Reshaping a minibinder for the Halo transducer protein

The starting design is a 64-residue minibinder that lays four strands and their connecting loops against a mostly helical surface of the Halo transducer protein.

Target sequence: MAIQSTALESKLESLEQKADQYDTRTNTAARVNKAEEHLMELNQALNKLEGSLDVFEQQAGILTEVFGHSPPSRATSARDKARSITRVSQDDVLDMIDESGQSLSNHIDEVRETREDVNDARRSINDHLKKIQRRKLDDANTAESIQKIVGEDPDAMDTISRYRSFIRSILNPNGSVSSLKTQWQGLEKAFENLDTDWKGFQRHHDLSDQTIEDLKTLSEEGQVDLDDLSDASVNEMLNIPELRSTIKVSL

Starting design: MRLAARVEPDKPDEASPRAFIWKNDDGSYLIIIIDNEGKLSPIRFDSSTSPDDVVKEAKRRLNS

Predicted complex (target, then binder):
Amino acid sequence: MAIQSTALESKLESLEQKADQYDTRTNTAARVNKAEEHLMELNQALNKLEGSLDVFEQQAGILTEVFGHSPPSRATSARDKARSITRVSQDDVLDMIDESGQSLSNHIDEVRETREDVNDARRSINDHLKKIQRRKLDDANTAESIQKIVGEDPDAMDTISRYRSFIRSILNPNGSVSSLKTQWQGLEKAFENLDTDWKGFQRHHDLSDQTIEDLKTLSEEGQVDLDDLSDASVNEMLNIPELRSTIKVSL
Amino acid sequence: MRLAARVEPDKPDEASPRAFIWKNDDGSYLIIIIDNEGKLSPIRFDSSTSPDDVVKEAKRRLNS
């Protein structure tokens, strides 16, 4: 009786100890898994923000440093917010975990929201770059049209081609902002030596509005019927030295 | 800062400690250990420490 009672007590104590060990290990596993999940989520959110910020910085640099335009105010605030949040040190992350898991979850949400702000700013910058692209491609088209009148100088045509190629690439360019800036400065300088707008060309040669319209037709069509030209337009065209040397009359 | 590796002890179970190896922008490494209580502890390395040595130290800490 007493021996059996003592043996039963020892068995119950052993079972209680095993149950306590199982509960402790289950609680440890849950805490370890939760900590791991938060670290993996933070890593993913930071990597996504960093990728978005890298693209944003290149596009913003093209707008501001290559083309000299002011950034949208939303772009400046999104950049500042993103740079502050990506500077979170390893010690800051550990402090958030030590305070509570809620602080780390809140930080992950803030990183994700900041990425949305960066992406919104990227869309705004992209819209500005598209407007620049459209205007500068129109300038290249005008320069080419004028070259068709004055005898298509090979060096000018090469400059227009390189200029057009650069401008077409600005939404997804190859290279650093610094490299693109240097490239653009050279292209812009060479392109400025060309007639790039009809009003400048008109003033340069003292041409009437009608003569400009006739020259635009000549450039677009490659020819103009002599019967469609006024005597004044013919006289003004013949006073352009480059055109005089390249005009051909066909019967 | 980015996650470079996840390291486990030799015979892991769901309650075992784990280590995460993070690579800083300067090429140095950080180990973050989740201990058997779920608590995080950092171990820093300078940029001269090879990745293999960082992994080896992580395993040494997890198996100790």

All structures and outcomes here come from computational prediction and may not match real binding. Target residues are always labelled as such, and all others belong to the binder.

In the middle of the interface, Phe20, Ile32, Ile34 and Leu40 gather around target Leu39, while Arg6 and Arg18 form salt bridges with target Glu36. Toward one end of that helical stretch, Asp13 pairs with target Arg25. Toward the other, Leu3 and Trp22 rest on target Asn43. The binder also covers a second stretch, where Leu30 meets target Gln90, Pro42 lies on target Leu94 and Arg44 forms a salt bridge with target Asp91. Each candidate is made from the working design, the best so far, and compared with it.

Is the Arg44Gln candidate predicted to be the better binder here?

Result: Yes, it is predicted to be better, and it becomes the working design. This fourth-strand position gives up its salt bridge with target Asp91 and settles against target Gln90. Pro42 also reaches target Gln90, Met1 meets target Val88 and Trp22 meets target Leu46, although Asn36 loses a backbone hydrogen bond to target Thr28. The shorter, neutral side chain may let the binder sit more snugly, outweighing the lost charge pair.

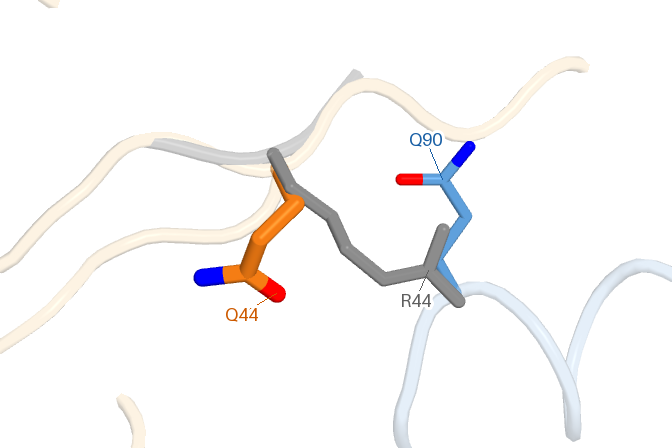
Arg44Gln beside target Gln90, with the old binder laid onto the new pose, the old side chain gray, the new one orange and target residues blue. Throughout, dashed lines are the polar contacts of just the one model drawn; the text goes by what most predictions agree on, which may be fewer bonds.

Is the Glu37Asn/Gln44Met candidate worth pursuing for binding?

Result: Not for binding, which is predicted to stay about the same. Glu37 has a backbone hydrogen bond to target Arg31, whereas asparagine only grazes that residue. Methionine lies against target Gln90 much as glutamine does. Either both swaps matter little or their effects cancel, and neither is kept.

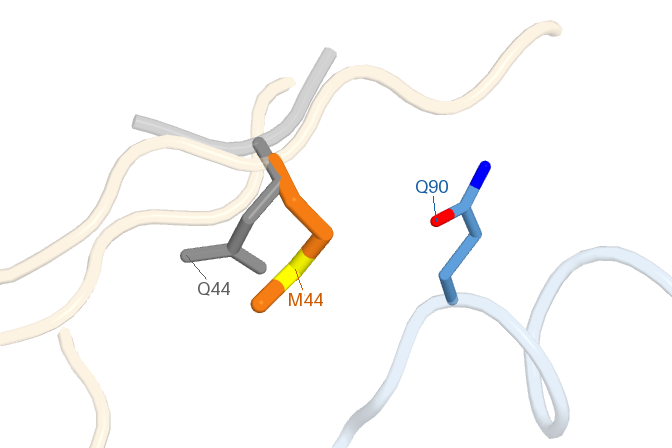
The Gln44Met swap next to target Gln90.

What is the net effect on binding when the working design takes on Arg18Lys/Leu40Ala?

Result: A large predicted loss. The candidate cannot be placed reliably on the target, so only the old contacts offer clues. Arg18 lies on target Val32, hydrogen bonds to target Asn33 and pairs with target Glu36, while Leu40 covers target Leu39 and Ile97. Lysine keeps the charge but lacks arginine's broad hydrogen-bonding head, and alanine removes most of a hydrophobic side chain. Either change could be responsible.

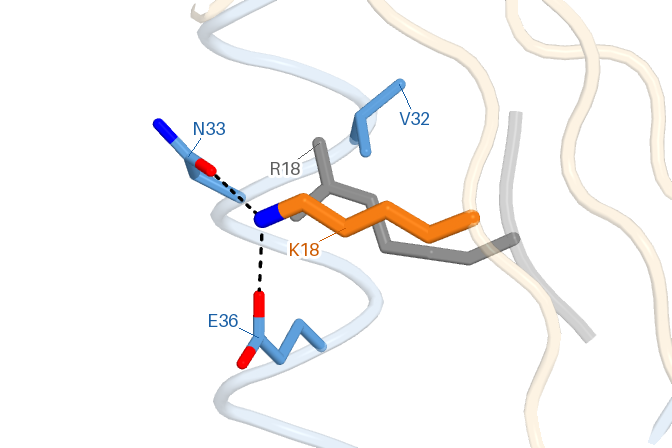
Arg18Lys with target Val32, Asn33 and Glu36.

Is the Ser16Thr candidate predicted to bind better?

Result: No, it is predicted to be comparable, and serine stays. Both residues merely brush target Val32 from a loop, so the added methyl group probably has little to engage.

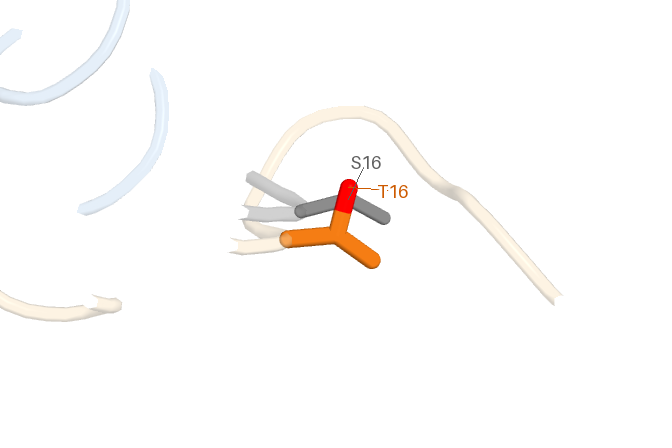
Ser16Thr, with no target residue near enough to be drawn.

Is Pro42Glu a swap worth pursuing?

Result: No, it is expected to bind far worse, and no dependable bound arrangement emerges. In the working design, Pro42 nestles against target Gln90, Val93 and Leu94. Glutamate would bring a charge to this largely nonpolar spot, near the acidic target Asp91, which plausibly suits it much less than a compact ring does.

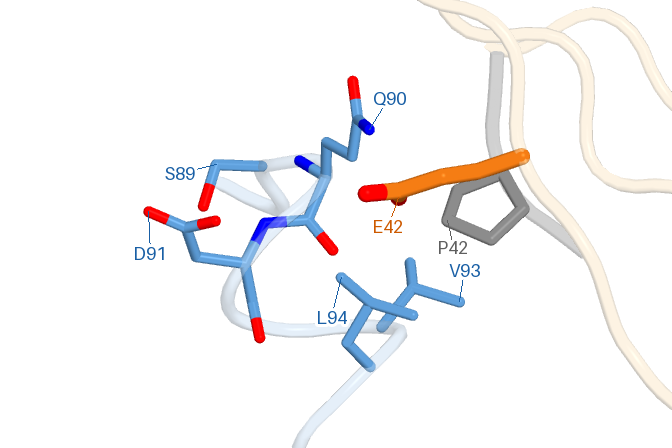
Pro42Glu laid onto the earlier design's pose, with target Ser89, Gln90, Asp91, Val93 and Leu94.

What does Ser16Asn/Ile34Leu do to binding overall?

Result: A large loss in predicted binding, with the binder's placement left uncertain. Ser16 hardly reaches the target, but Ile34, on the third strand, fits against target Val32, Ala35, Glu36 and Leu39. Leucine is just as large but branches farther from the backbone and favors strands less. That makes it the likelier cause, although the two swaps are not separated here.

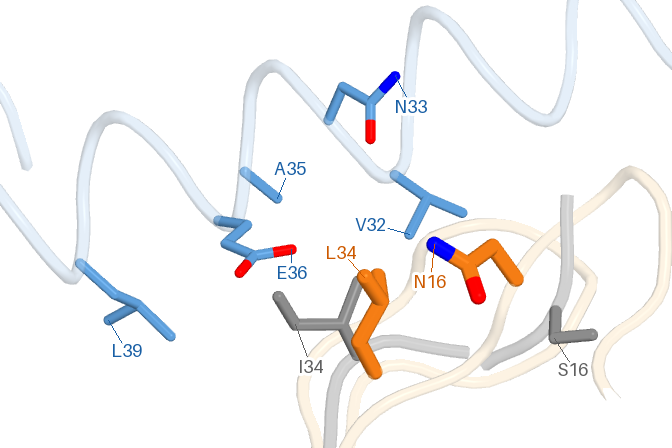
Ile34Leu and Ser16Asn laid onto the earlier design's pose, with target Val32, Asn33, Ala35, Glu36 and Leu39.

Is the Arg18Tyr/Asn36Tyr candidate predicted to be the better binder?

Result: No, it is predicted to be far worse, and it yields no trustworthy complex. Tyrosine cannot replace the salt bridge from Arg18 to target Glu36. Asn36 only skims target Thr28, Arg31 and Val32, and a bulky ring there might crowd the helix. Lost charge, added bulk or both could explain the drop.

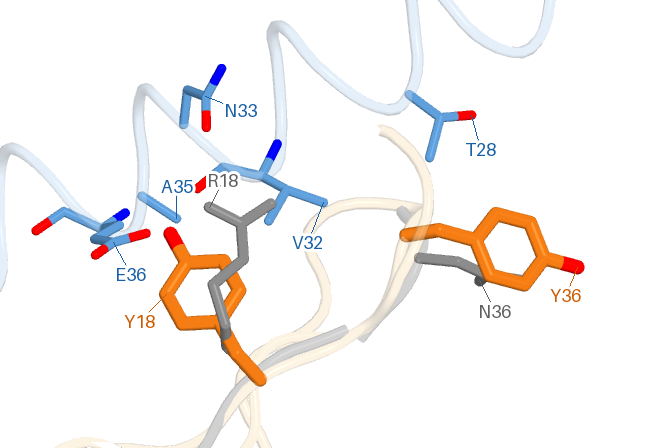
Arg18Tyr and Asn36Tyr laid onto the earlier design's pose, with target Thr28, Val32, Asn33, Ala35 and Glu36.

Is the Ile34Ser candidate worth taking further?

Result: No, its modelled binding is far worse, and where it would sit is unclear. Small, polar serine probably leaves bare the surface that isoleucine covers, from target Val32 to target Leu39. Because this swap comes alone, it shows directly that the prediction depends on binder position 34.

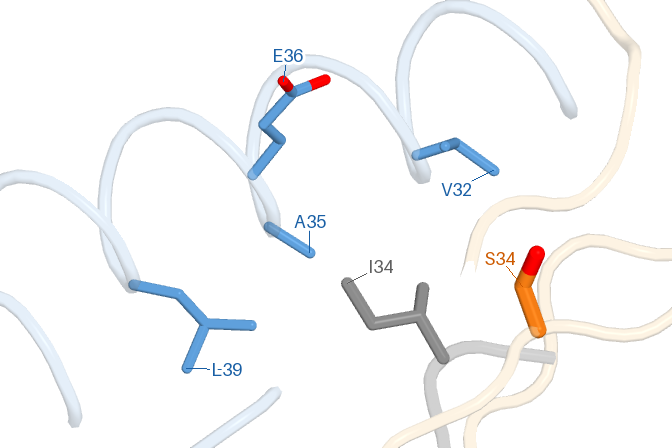
Ile34Ser facing target Val32, Ala35, Glu36 and Leu39.

What is the net effect of putting Asn36Ser into the working design?

Result: Essentially none is predicted, so the swap is set aside. Serine, like asparagine, makes only glancing contact with target Thr28 and Val32. Trimming this loop side chain seems to remove little of value and to add nothing.

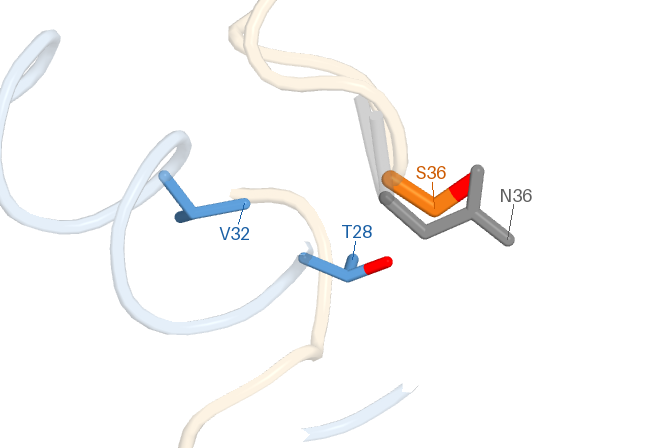
Asn36Ser near target Thr28 and Val32.

Is the Asn24Met/Asn36Thr candidate predicted to bind better than the working design?

Result: Yes, it is predicted to be far better, and both swaps join Gln44 in the working design. Asn24, on the second strand, scarcely reaches target Val88, whereas methionine stretches along target Val88, Ser89 and Gln90. Its neighbor Asp25 now meets target Arg87. Thr36 replaces a loose approach with packing against target Thr28 and a backbone hydrogen bond to target Arg31.

Other contacts shift too, with Trp22 gaining target Leu39 as Ile34 loses it. The gain plausibly comes from securing weakly engaged edges of the interface, but neither swap can be credited alone.

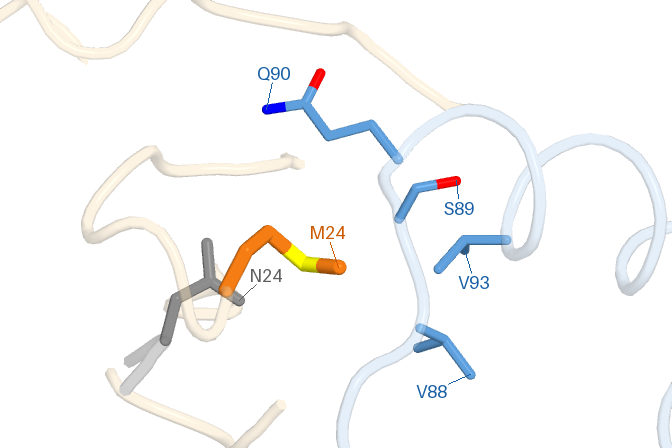
Asn24Met with target Val88, Ser89, Gln90 and Val93.

Is the Leu3Tyr/Arg18Lys candidate worth pursuing for binding?

Result: No, it is computed to bind far worse. Tyrosine keeps leucine's contacts with target Met40 and Asn43 and adds a backbone hydrogen bond to the latter. Lysine keeps the salt bridge with target Glu36 but drops the hydrogen bond to target Asn33, and Thr36 loses its hold on target Thr28 and Arg31. Both candidates containing Arg18Lys fare badly, which suggests that charge alone is not enough there, though each carries a second swap.

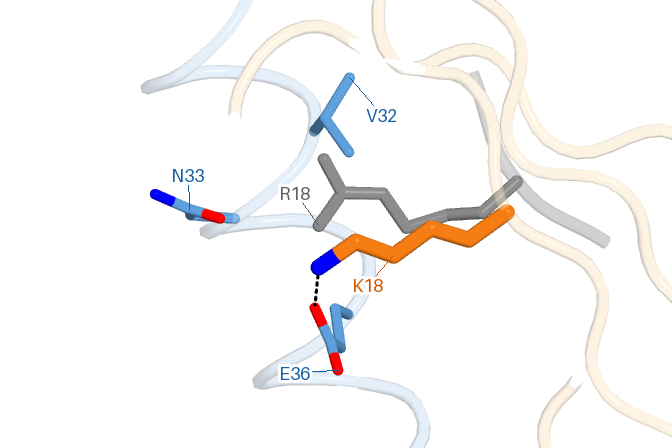
Arg18Lys shown against target Val32, Asn33 and Glu36.

What is the net effect of Leu30Trp on binding?

Result: A predicted loss. On the third strand, tryptophan retains leucine's contact with target Val93 and adds target Gln90. However, Met24 comes away from target Ser89 and Gln90, and Met1 from target Val93. The large ring seems to win its place at its neighbors' expense.

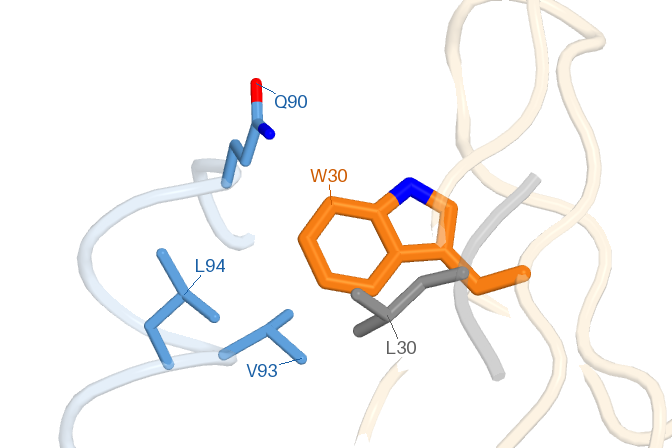
Leu30Trp with target Gln90, Val93 and Leu94.

Is the Leu3Ile/Arg6Glu candidate predicted to be the stronger binder?

Result: No, it is predicted to be far weaker. Isoleucine stays on target Asn43 but leaves target Met40. Glutamate replaces the salt bridge from Arg6 to target Glu36 with like charges at close range, and Arg18 loses its hydrogen bond to target Asn33. Repulsion is the most natural explanation, although Leu3Ile may contribute.

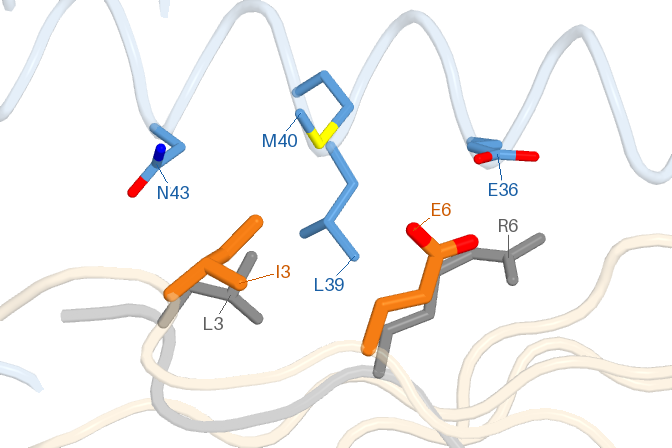
Leu3Ile and Arg6Glu with target Glu36, Leu39, Met40 and Asn43.

Is Asp25Glu/Ile32Val worth carrying forward?

Result: No, it is expected to bind worse. Either acidic residue rests on target Arg87. Valine, a carbon shorter than isoleucine, keeps target Ile97 but no longer reaches target Leu39. Trp22 also loses target Leu39, while Ile34 and Leu40 pick it up. A poorer central fit may be the cause, but the loop swap cannot be ruled out.

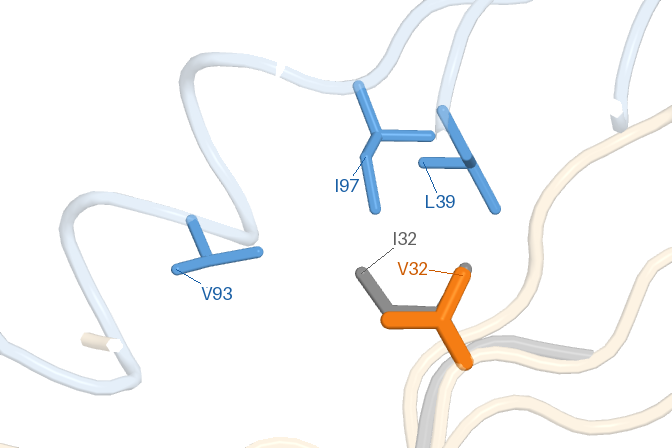
Ile32Val with target Leu39, Val93 and Ile97.

How does binding change overall with Leu30Met?

Result: A net loss is predicted. Methionine touches target Val93 as leucine does, and Ile34 and Leu40 gain contact with target Leu39. Meanwhile Gln44 loses a hydrogen bond to target Gln90 and its packing against target Leu94, both present in the working design. As with tryptophan at this position, the cost may lie in disturbing nearby residues.

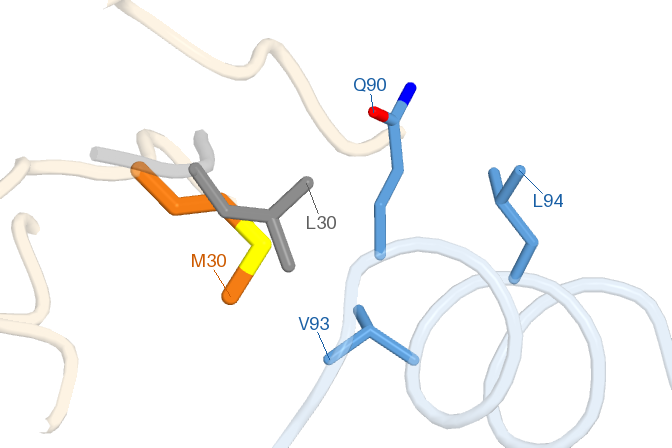
Leu30Met beside target Gln90, Val93 and Leu94.

Is the Tyr29Asp candidate predicted to be the better binder here?

Result: No, it is predicted to be worse. The backbone hydrogen bond to target Gln90 survives, so the direct contact does not explain the outcome. Elsewhere, Trp22 leaves target Leu39 and Gln44 leaves target Leu94, while other contacts form. Aspartate is generally a poor strand former and may alter how the sheet presents its side chains.

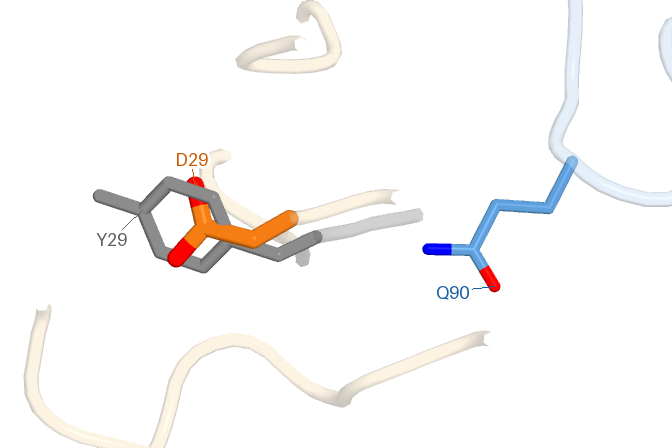
Tyr29Asp next to target Gln90.

The best design overall carries Asn24Met/Asn36Thr/Arg44Gln. It is predicted to bind far better than the starting design, and its interface is modelled with confidence.

Final design: MRLAARVEPDKPDEASPRAFIWKMDDGSYLIIIIDTEGKLSPIQFDSSTSPDDVVKEAKRRLNS

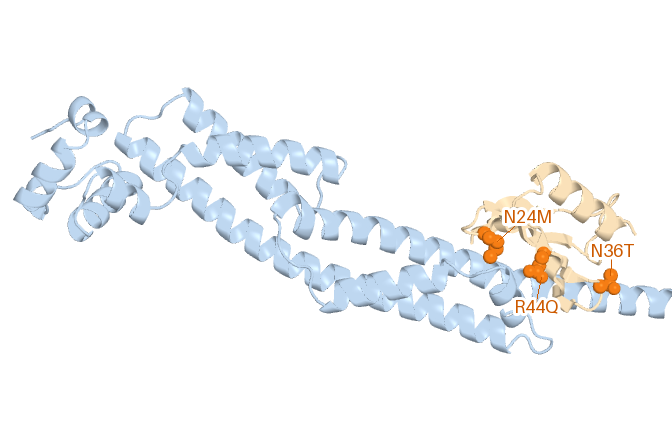
The whole final complex, with the target pale blue, the binder pale orange and the side chains that differ from the start as orange spheres.

Against this target, the predictions favor a closely fitted hydrophobic face on the binder's strands. Phe20, Trp22 and Ile32 cover target Leu39, Ile34 sits against target Val32 and Ala35, and Leu40 and Pro42 meet the patch formed by target Leu94 and Ile97. Single swaps give the clearest support for isoleucine at binder position 34, compact proline at 42, leucine at 30 and tyrosine at 29. Paired swaps suggest keeping Arg6 and Arg18 opposite target Glu36.

At the edges, the predictions favor neutral glutamine over arginine at binder position 44, near target Gln90. They also favor a long, flexible Met24 along target Val88 to Gln90, combined with a small, branched Thr36 by target Thr28 and Arg31. They count against negative charge facing target Glu36 or replacing Pro42, smaller side chains in the hydrophobic middle, and longer or bulkier ones in place of Leu30, where added reach can cost the contacts around it.